User: The target is the ribosomal processing cysteine protease Prp from an Acholeplasmataceae bacterium: MIRVTVKTYNQFIEEITVSGHANYAEAGYDIVCSAVSTAMYLSLGLIEKVCSKYDFQSNEDEAVMQLKIFETNDLTEMVLDNLVNSLEGISADYADYLQVKIVNRR

The starting nanobody, numbered sequentially like the target, is: QVQLVESGGGLVQPGGSLRLSCAASGFTLSFFNMGWFRQDPGKEREFVAALQVIGDSTAYADSVKGRFTISRDNAKNTLYLQMNNPKPEDTAVYYCARILYANGNGPNYYVKYWGQGTQVTVSS

Backbone model:
Amino acid sequence: MIRVTVKTYNQFIEEITVSGHANYAEAGYDIVCSAVSTAMYLSLGLIEKVCSKYDFQSNEDEAVMQLKIFETNDLTEMVLDNLVNSLEGISADYADYLQVKIVNRR
Amino acid sequence: QVQLVESGGGLVQPGGSLRLSCAASGFTLSFFNMGWFRQDPGKEREFVAALQVIGDSTAYADSVKGRFTISRDNAKNTLYLQMNNPKPEDTAVYYCARILYANGNGPNYYVKYWGQGTQVTVSS
């Protein structure tokens, strides 16, 4: 199962962590893993253009991707909201393979 | 700072019409999913309508489908709820909201910001 944790602070998304494997199919044929990875990297490409301060880390061996946002704006929030909505859409169709959880630090 | 200010509430007769407005400030309304909710005293707020950024797609509670229409005017940064053929059951405080729409188990919504509300009373 892929687990997505969305951490918020004062209603702003400050971190998205994606961990684990869907185990829907073998590597190279797993459409759930591919959909999640594509959503993350597409969103990262936009974040690189609109966000002034962020960090992205990935580790394929540990199956972890982590996006941290240190400064936000309207475009950054639009991209992150769209990412979370898309991941929730995948989770609705593949509930046994993907879970999204929103956690507010305050 | 994000603010949502509803207006246009009041008394309406069954079979009439009323349009609610929600003026947004502190953000660009068209960048975010928006919704309308309503609340009777002593009850939980219930979903009425949503407008998604992607494709301008809309969703409605079954109780209002075909009667209410959600829309926006991007130039005015304003969200609308057109209430046609209202019924006494539609009497409530109506809230504008900026939402993060969750598709997983029906109309589950994470509300980031609430408006202050506007009263709609449908005479019986």
């Amino acid at each position: 199962m892929i687990r997505v944790t969305v951490k918020t602070y004062n209603q702003f998304i400050e971190e998205i962590t994606v961990s684990g494997h869907a185990n829907y199919a073998e590597a190279g044929y797993d459409i759930v893993c591919s959909a999640v990875s594509t959503a993350m990297y597409l969103s990262l490409g936009l974040i690189e253009k609109v966000c002034s301060k962020y960090d992205f880390q990935s580790n394929e061996d540990e199956a972890v991707m982590q996006l941290k946002i240190f400064e936000t704006n309207d475009l950054t929030e639009m991209v992150l909201d769209n990412l979370v909505n898309s991941l929730e859409g995948i989770s609705a169709d593949y509930a046994d393979y993907l879970q999204v959880k929103i956690v507010n630090r305050r | 700072q994000v603010q949502l200010v509803e207006s246009g509430g009041g008394l309406v007769q069954p079979g009439g019409s009323l349009r609610l407005s929600c003026a947004a400030s502190g953000f660009t309304l068209s960048f975010f999913n928006m919704g309308w909710f309503r609340q009777d005293p002593g009850k939980e707020r219930e979903f009425v309508a949503a407008l998604q950024v992607i494709g301008d797609s809309t969703a409605y509670a079954d109780s209002v489908k075909g009667r209410f229409t959600i829309s926006r005017d991007n130039a005015k940064n304003t969200l609308y709820l057109q209430m046609n053929n209202p019924k006494p059951e539609d009497t409530a405080v109506y809230y504008c909201a900026r939402i993060l729409y969750a598709n997983g188990n029906g109309p589950n919504y994470y509300v980031k910001y609430w408006g202050q509300g506007t009263q709609v009373t449908v005479s019986s």

Reply: All structures and binding outcomes here are computed predictions, not experimental measurements.

User: The first round is A102N+Y110T, in the binder's CDR3. A102 rests against target E88, and Y110 against target I102. Does the pair improve predicted binding, or is it a liability?

Reply: It's a liability. No reliable binding pose emerges. Losing aromatic contact with target I102 may matter, but neither substitution is isolated.

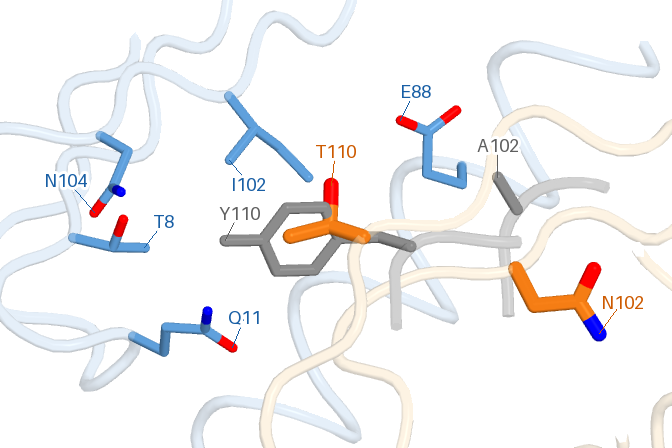
A102N+Y110T near target E88 and I102, with old side chains gray, new ones orange and target residues blue. Dashes in these pictures mark polar contacts in a single prediction; only those that persist from model to model count as bonds in the text.

User: Binder N33 grazes target N85, and R98 forms a salt bridge with target E77. Is predicted binding gained or reduced with N33Y+R98T?

Reply: Reduced. The placement becomes uncertain; either tyrosine's bulk or the loss of arginine could contribute.

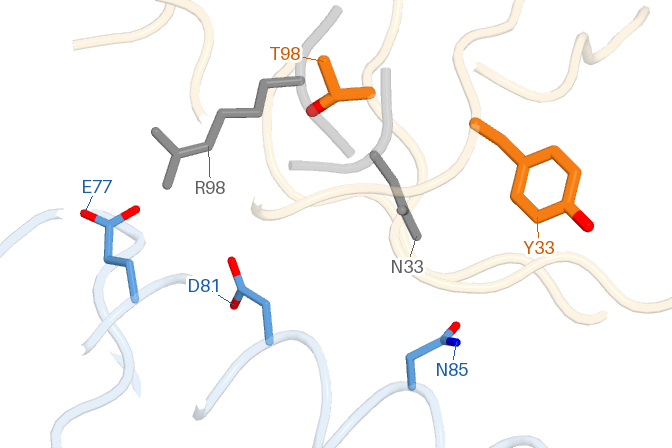
N33Y+R98T beside target E77, D81 and N85.

User: Binder F31 lies against target D74, L75 and M78, while K112 pairs with target D81. Does F31D+K112E disrupt the modelled association?

Reply: Yes, it's disrupted, with no dependable pose. Both new carboxylates would face an acidic helix, suggesting repulsion.

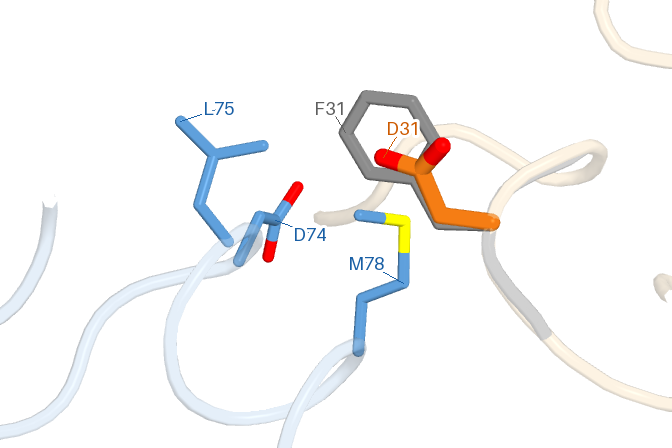
F31D overlaid on the earlier pose, with target D74, L75 and M78.

User: Binder R98 bridges to target E77, and G104 skims target E88 and A92. Does R98G+G104S do anything to predicted binding?

Reply: Not really, so the starting design remains the baseline. G98 makes no steady contact, and S104 only brushes the target. Binder K112 picks up target E77 and L100 reaches target I102, perhaps compensating.

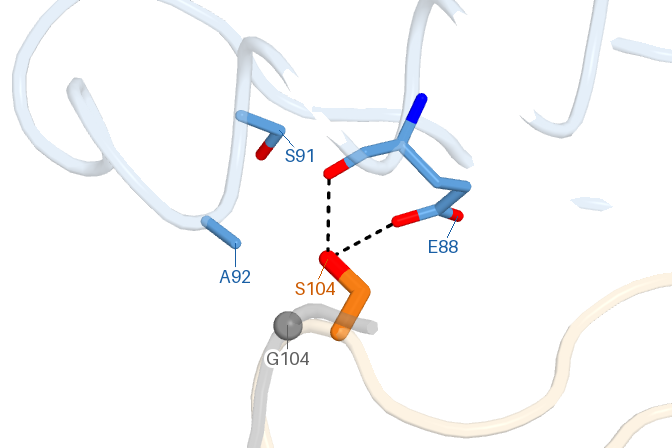
G104S near target E88, S91 and A92.

User: Binder F31 covers target D74, L75 and M78, and Y113 touches target Q11. Up, down or flat: where does F31Y+Y113W take predicted binding?

Reply: Up, making this the baseline. Y31 keeps those contacts, W113 spans target Q11 and F12, and binder F32 gains target D74. Broader aromatic surfaces plausibly help, though the credit can't be divided.

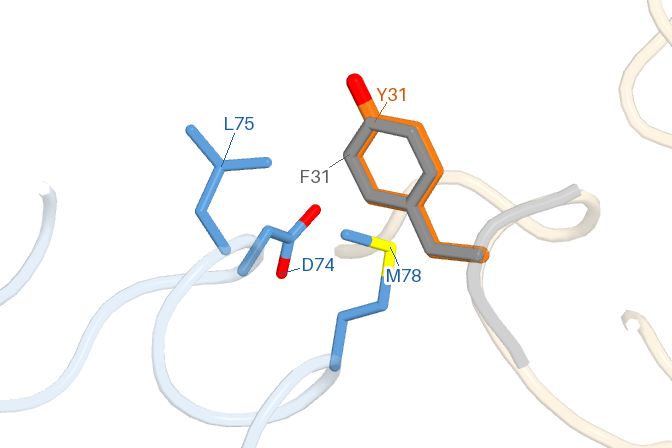
F31Y against target D74, L75 and M78.

User: Binder Y31 occupies that same patch, N33 skims target N85, and L100 contacts target D81 and V84. How does Y31E+N33G+L100I look?

Reply: Poor; predicted binding deteriorates sharply, leaving no convincing pose. Charge repulsion, a looser CDR1 or isoleucine's different branching could each contribute.

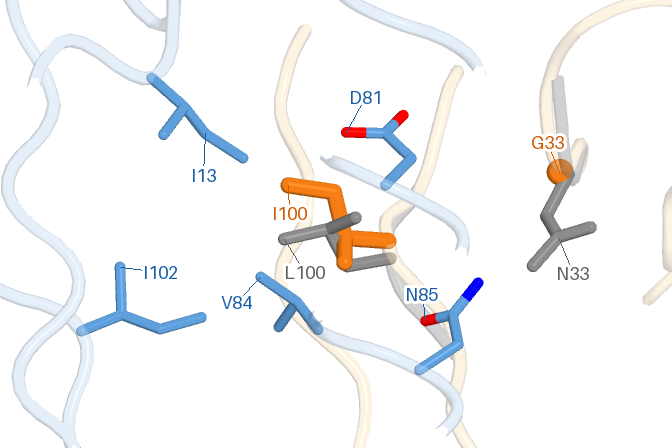
N33G+L100I overlaid on the earlier pose, near target D81, V84 and N85.

User: Binder F27 grazes target D74, F32 contacts target D74, E77 and M78, and Y101's backbone hydrogen-bonds to target N85. Is F27V+F32Y+Y101W an improvement or a liability?

Reply: A severe predicted liability. With three aromatics changed and no trustworthy placement, the contacts can't identify the cause.

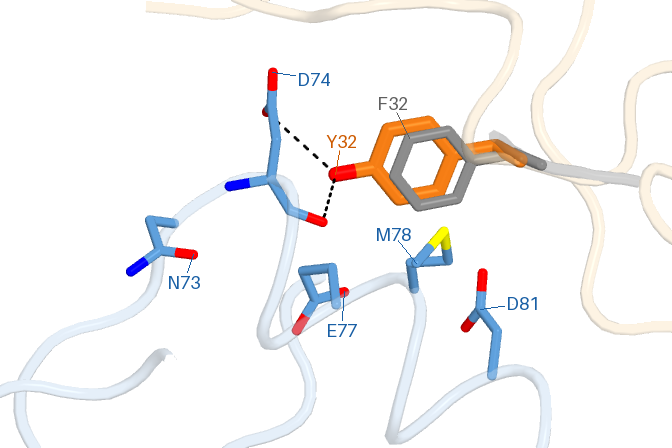
F32Y among target D74, E77, M78 and D81.

User: Binder L100 sits against target D81 and V84, beside Y101's backbone bond to target N85. Is predicted binding gained or reduced with L100F+Y101W?

Reply: Greatly reduced, with the pose unresolved. Two enlarged neighbors may crowd CDR3 against the helix.

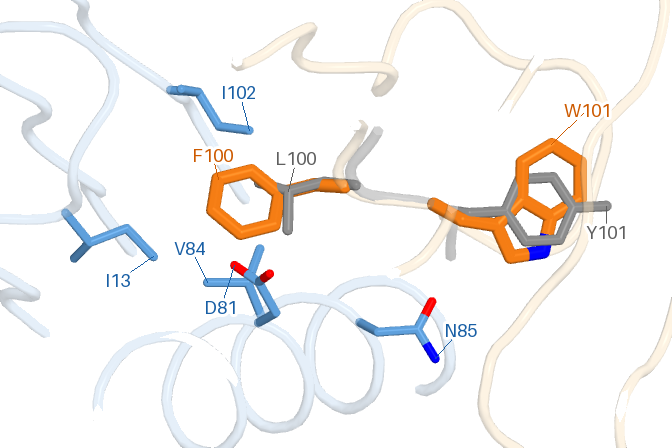
L100F+Y101W near target D81, V84 and N85.

User: Binder Y31 covers target D74, L75 and M78. K112 bridges to target E77 and D81 and hydrogen-bonds to target Q11's backbone. Does Y31D+K112L disrupt the modelled association?

Reply: Yes, severely, and no clear pose remains. Adding an acid while removing a positive charge probably suits this acidic surface badly, though the effects aren't separated.

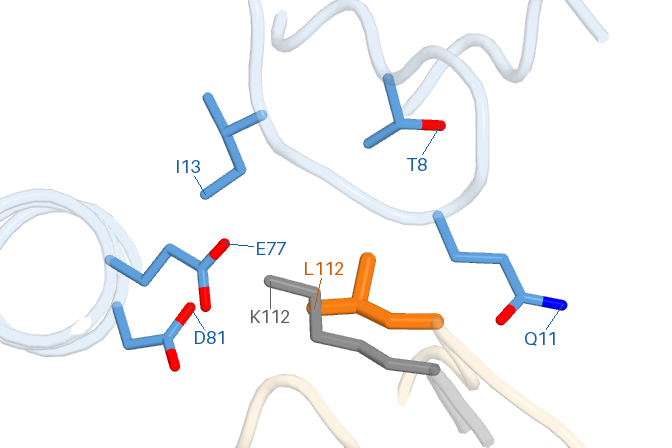
K112L near target Q11, E77 and D81.

User: Binder L100 touches target D81 and V84, and Y110 touches target I102. Does L100F+Y110R do anything to predicted binding?

Reply: Yes, it weakens it greatly, and the binder can't be placed reliably. L100F recurs in a large loss, making it a suspect, but Y110R could also hurt.

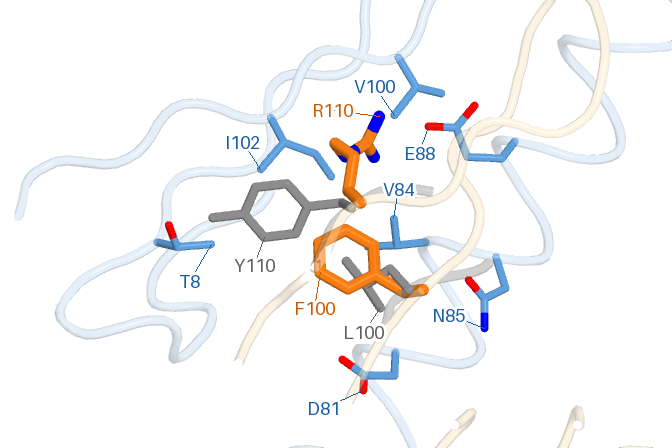
L100F+Y110R overlaid on the earlier pose, with target D81, V84 and I102.

User: Binder Y31 rests on target D74, L75 and M78, while R98 now only skims target E77 and D81. Is predicted binding up, down or flat with Y31W+R98H?

Reply: Flat, so the baseline stays. W31 covers the same patch and H98 grazes target D81, while binder T28 and F32 lose their hold on target D74. Position 31 seems to accept various aromatic rings.

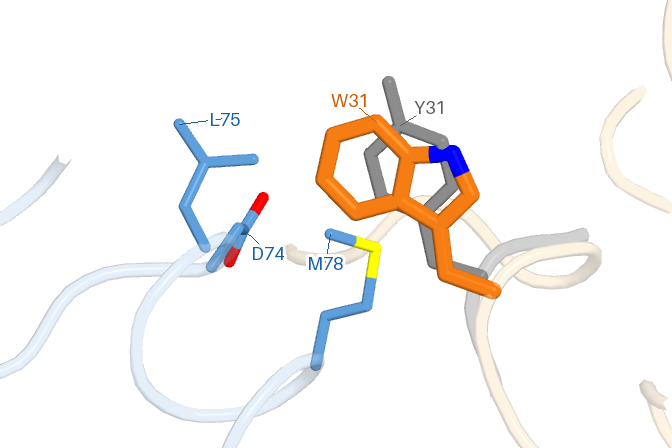
Y31W against target D74, L75 and M78.

User: How does Y31E alone look, replacing the ring on that patch?

Reply: Poor; predicted binding falls steeply, without a credible pose. This substitution suffices for a large loss, probably by removing packing on target L75 and M78 while putting an acid beside D74.

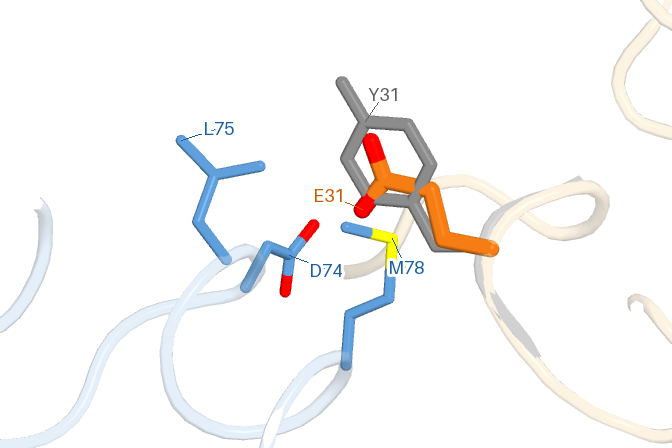
Y31E overlaid on the earlier pose, with target D74, L75 and M78.

User: Binder T28 hydrogen-bonds to target D74 through both backbone and side chain. Does T28N improve predicted binding, or is it a liability?

Reply: Neither; it's neutral and isn't kept. N28 retains only the backbone bond, and binder R98 gains a salt bridge to target D81. The threonine hydroxyl appears dispensable.

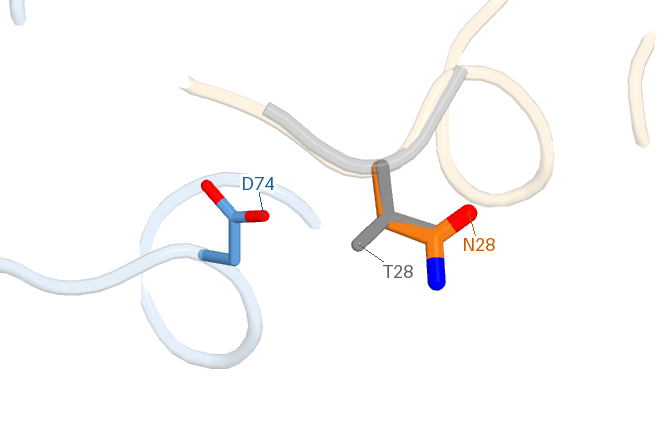
T28N beside target D74.

User: Binder L100 leans on target D81 and V84. Is predicted binding gained or reduced with L100F alone?

Reply: Greatly reduced, with no settled pose. Phenylalanine is also hydrophobic, so its size or shape is the likely problem. That could explain both earlier losses containing L100F, leaving Y101W and Y110R unjudged.

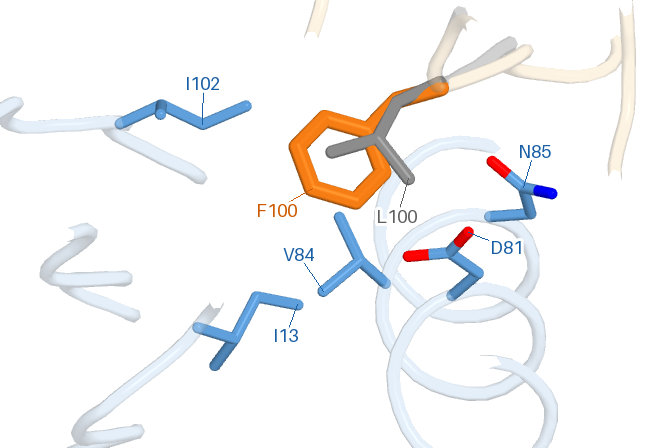
L100F among target I13, D81, V84 and I102.

User: Binder N33 grazes target N85, which Y101's backbone bonds to, and K112 engages target Q11, E77 and D81. Does N33Q+Y101R+K112L disrupt the modelled association?

Reply: No, it's strongly promoted, and this becomes the baseline. The pose shifts: Q33 hydrogen-bonds to target N85, R101 brushes target E88, and L112 meets target T8. Binder L100 trades target D81 for I102, V2 reaches target F12, and R98 bridges to target D81, while F32 leaves target D74.

Glutamine's longer reach and the new nonpolar contacts may outweigh lysine's lost salt bridges, but no single substitution earns the credit. K112L is evidently tolerated in this combination.

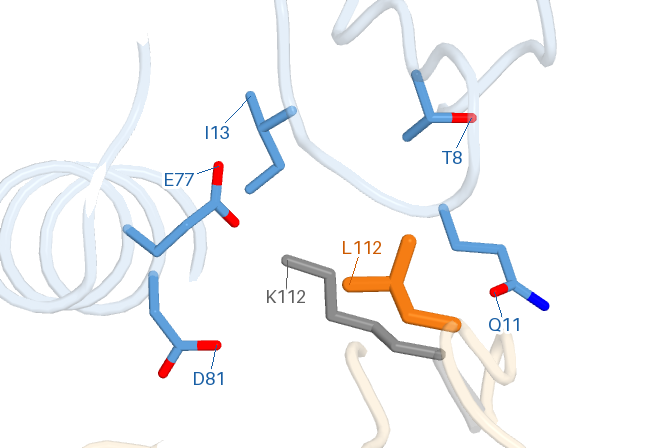
K112L near target T8, Q11, E77 and D81.

User: Binder F27 makes only glancing contact with target D74. Does F27H do anything to predicted binding?

Reply: Yes, it strengthens it and joins the baseline. H27 both packs against and hydrogen-bonds to target D74, probably helping because histidine offers a donor that phenylalanine lacks. Binder F32, L100 and Y110 gain contacts with target D74, I13 and T8, respectively. Binder T28 loses its side-chain bond, and W113 leaves target F12.

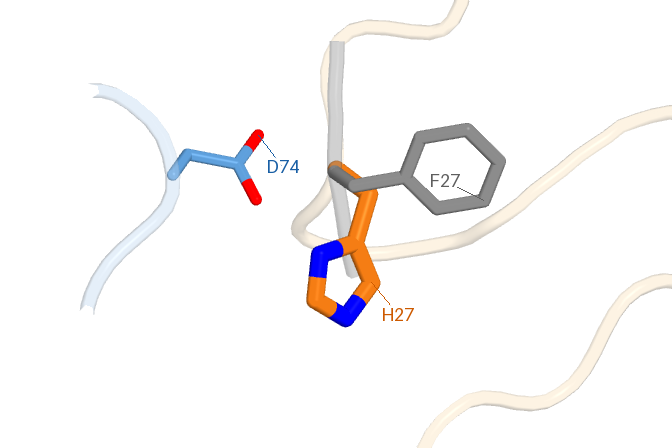
F27H beside target D74.

User: Binder L100 now nestles against target I13 and I102. Up, down or flat: how does L100N affect predicted binding?

Reply: Far down, so it's discarded. N100 hydrogen-bonds to target D81 and touches V84, and binder L112 gains target I13. However, binder A102 loses target V100 and I102, and F32 loses target D81. New polar bonds apparently can't replace leucine's hydrophobic fit.

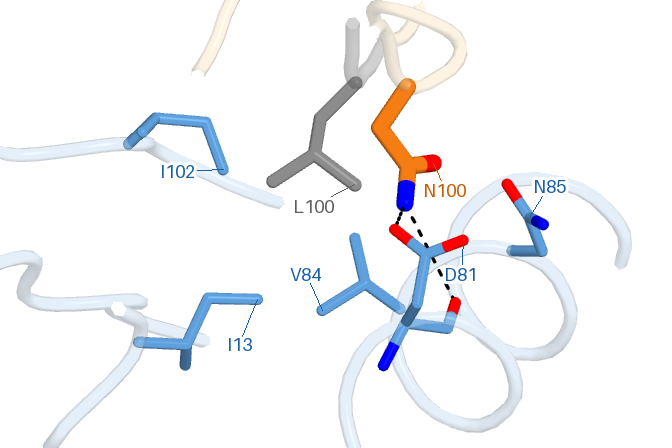
L100N among target I13, D81, V84 and I102.

User: Which design is best overall?

Reply: The one carrying F27H+F31Y+N33Q+Y101R+K112L+Y113W, predicted to bind far better than the start, with a confidently modelled interface: QVQLVESGGGLVQPGGSLRLSCAASGHTLSYFQMGWFRQDPGKEREFVAALQVIGDSTAYADSVKGRFTISRDNAKNTLYLQMNNPKPEDTAVYYCARILRANGNGPNYYVLWWGQGTQVTVSS

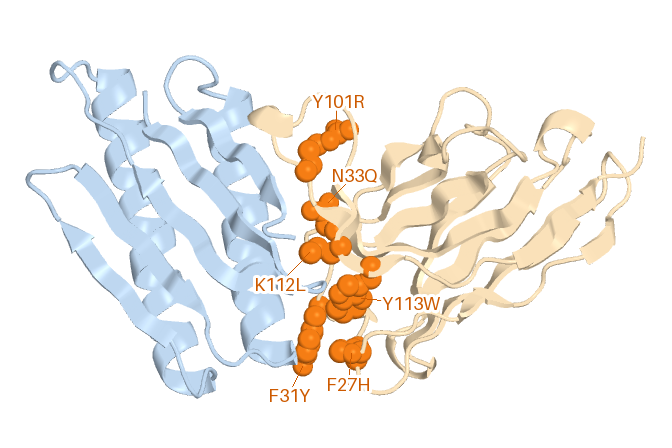
The final complex, with the target pale blue, the binder pale orange and side chains that differ from the start as orange spheres.

User: What does this target want from a binder?

Reply: Along the target's acidic helix, the predictions favor aromatic packing and hydrogen-bond donors. The binder supplies an aromatic at 31 over target D74, L75 and M78, with F32 alongside, while H27 and the backbone of residue 28 bond to target D74. Binder Q33 and R101 meet target N85 and E88. Binder R98 pairs with target E77 and D81, though earlier designs tolerate its replacement in some combinations.

On the target's strands and adjoining loop, they favor fitted hydrophobic side chains: leucine at binder position 100 against target I13 and I102, with binder Y110, L112 and W113 around target T8, Q11 and F12. Binder residues 102 to 105 add packing and hydrogen bonds along target L98 to I102.

The predictions argue against an acid at binder position 31, and against phenylalanine or asparagine at 100, where both shape and hydrophobicity seem to count.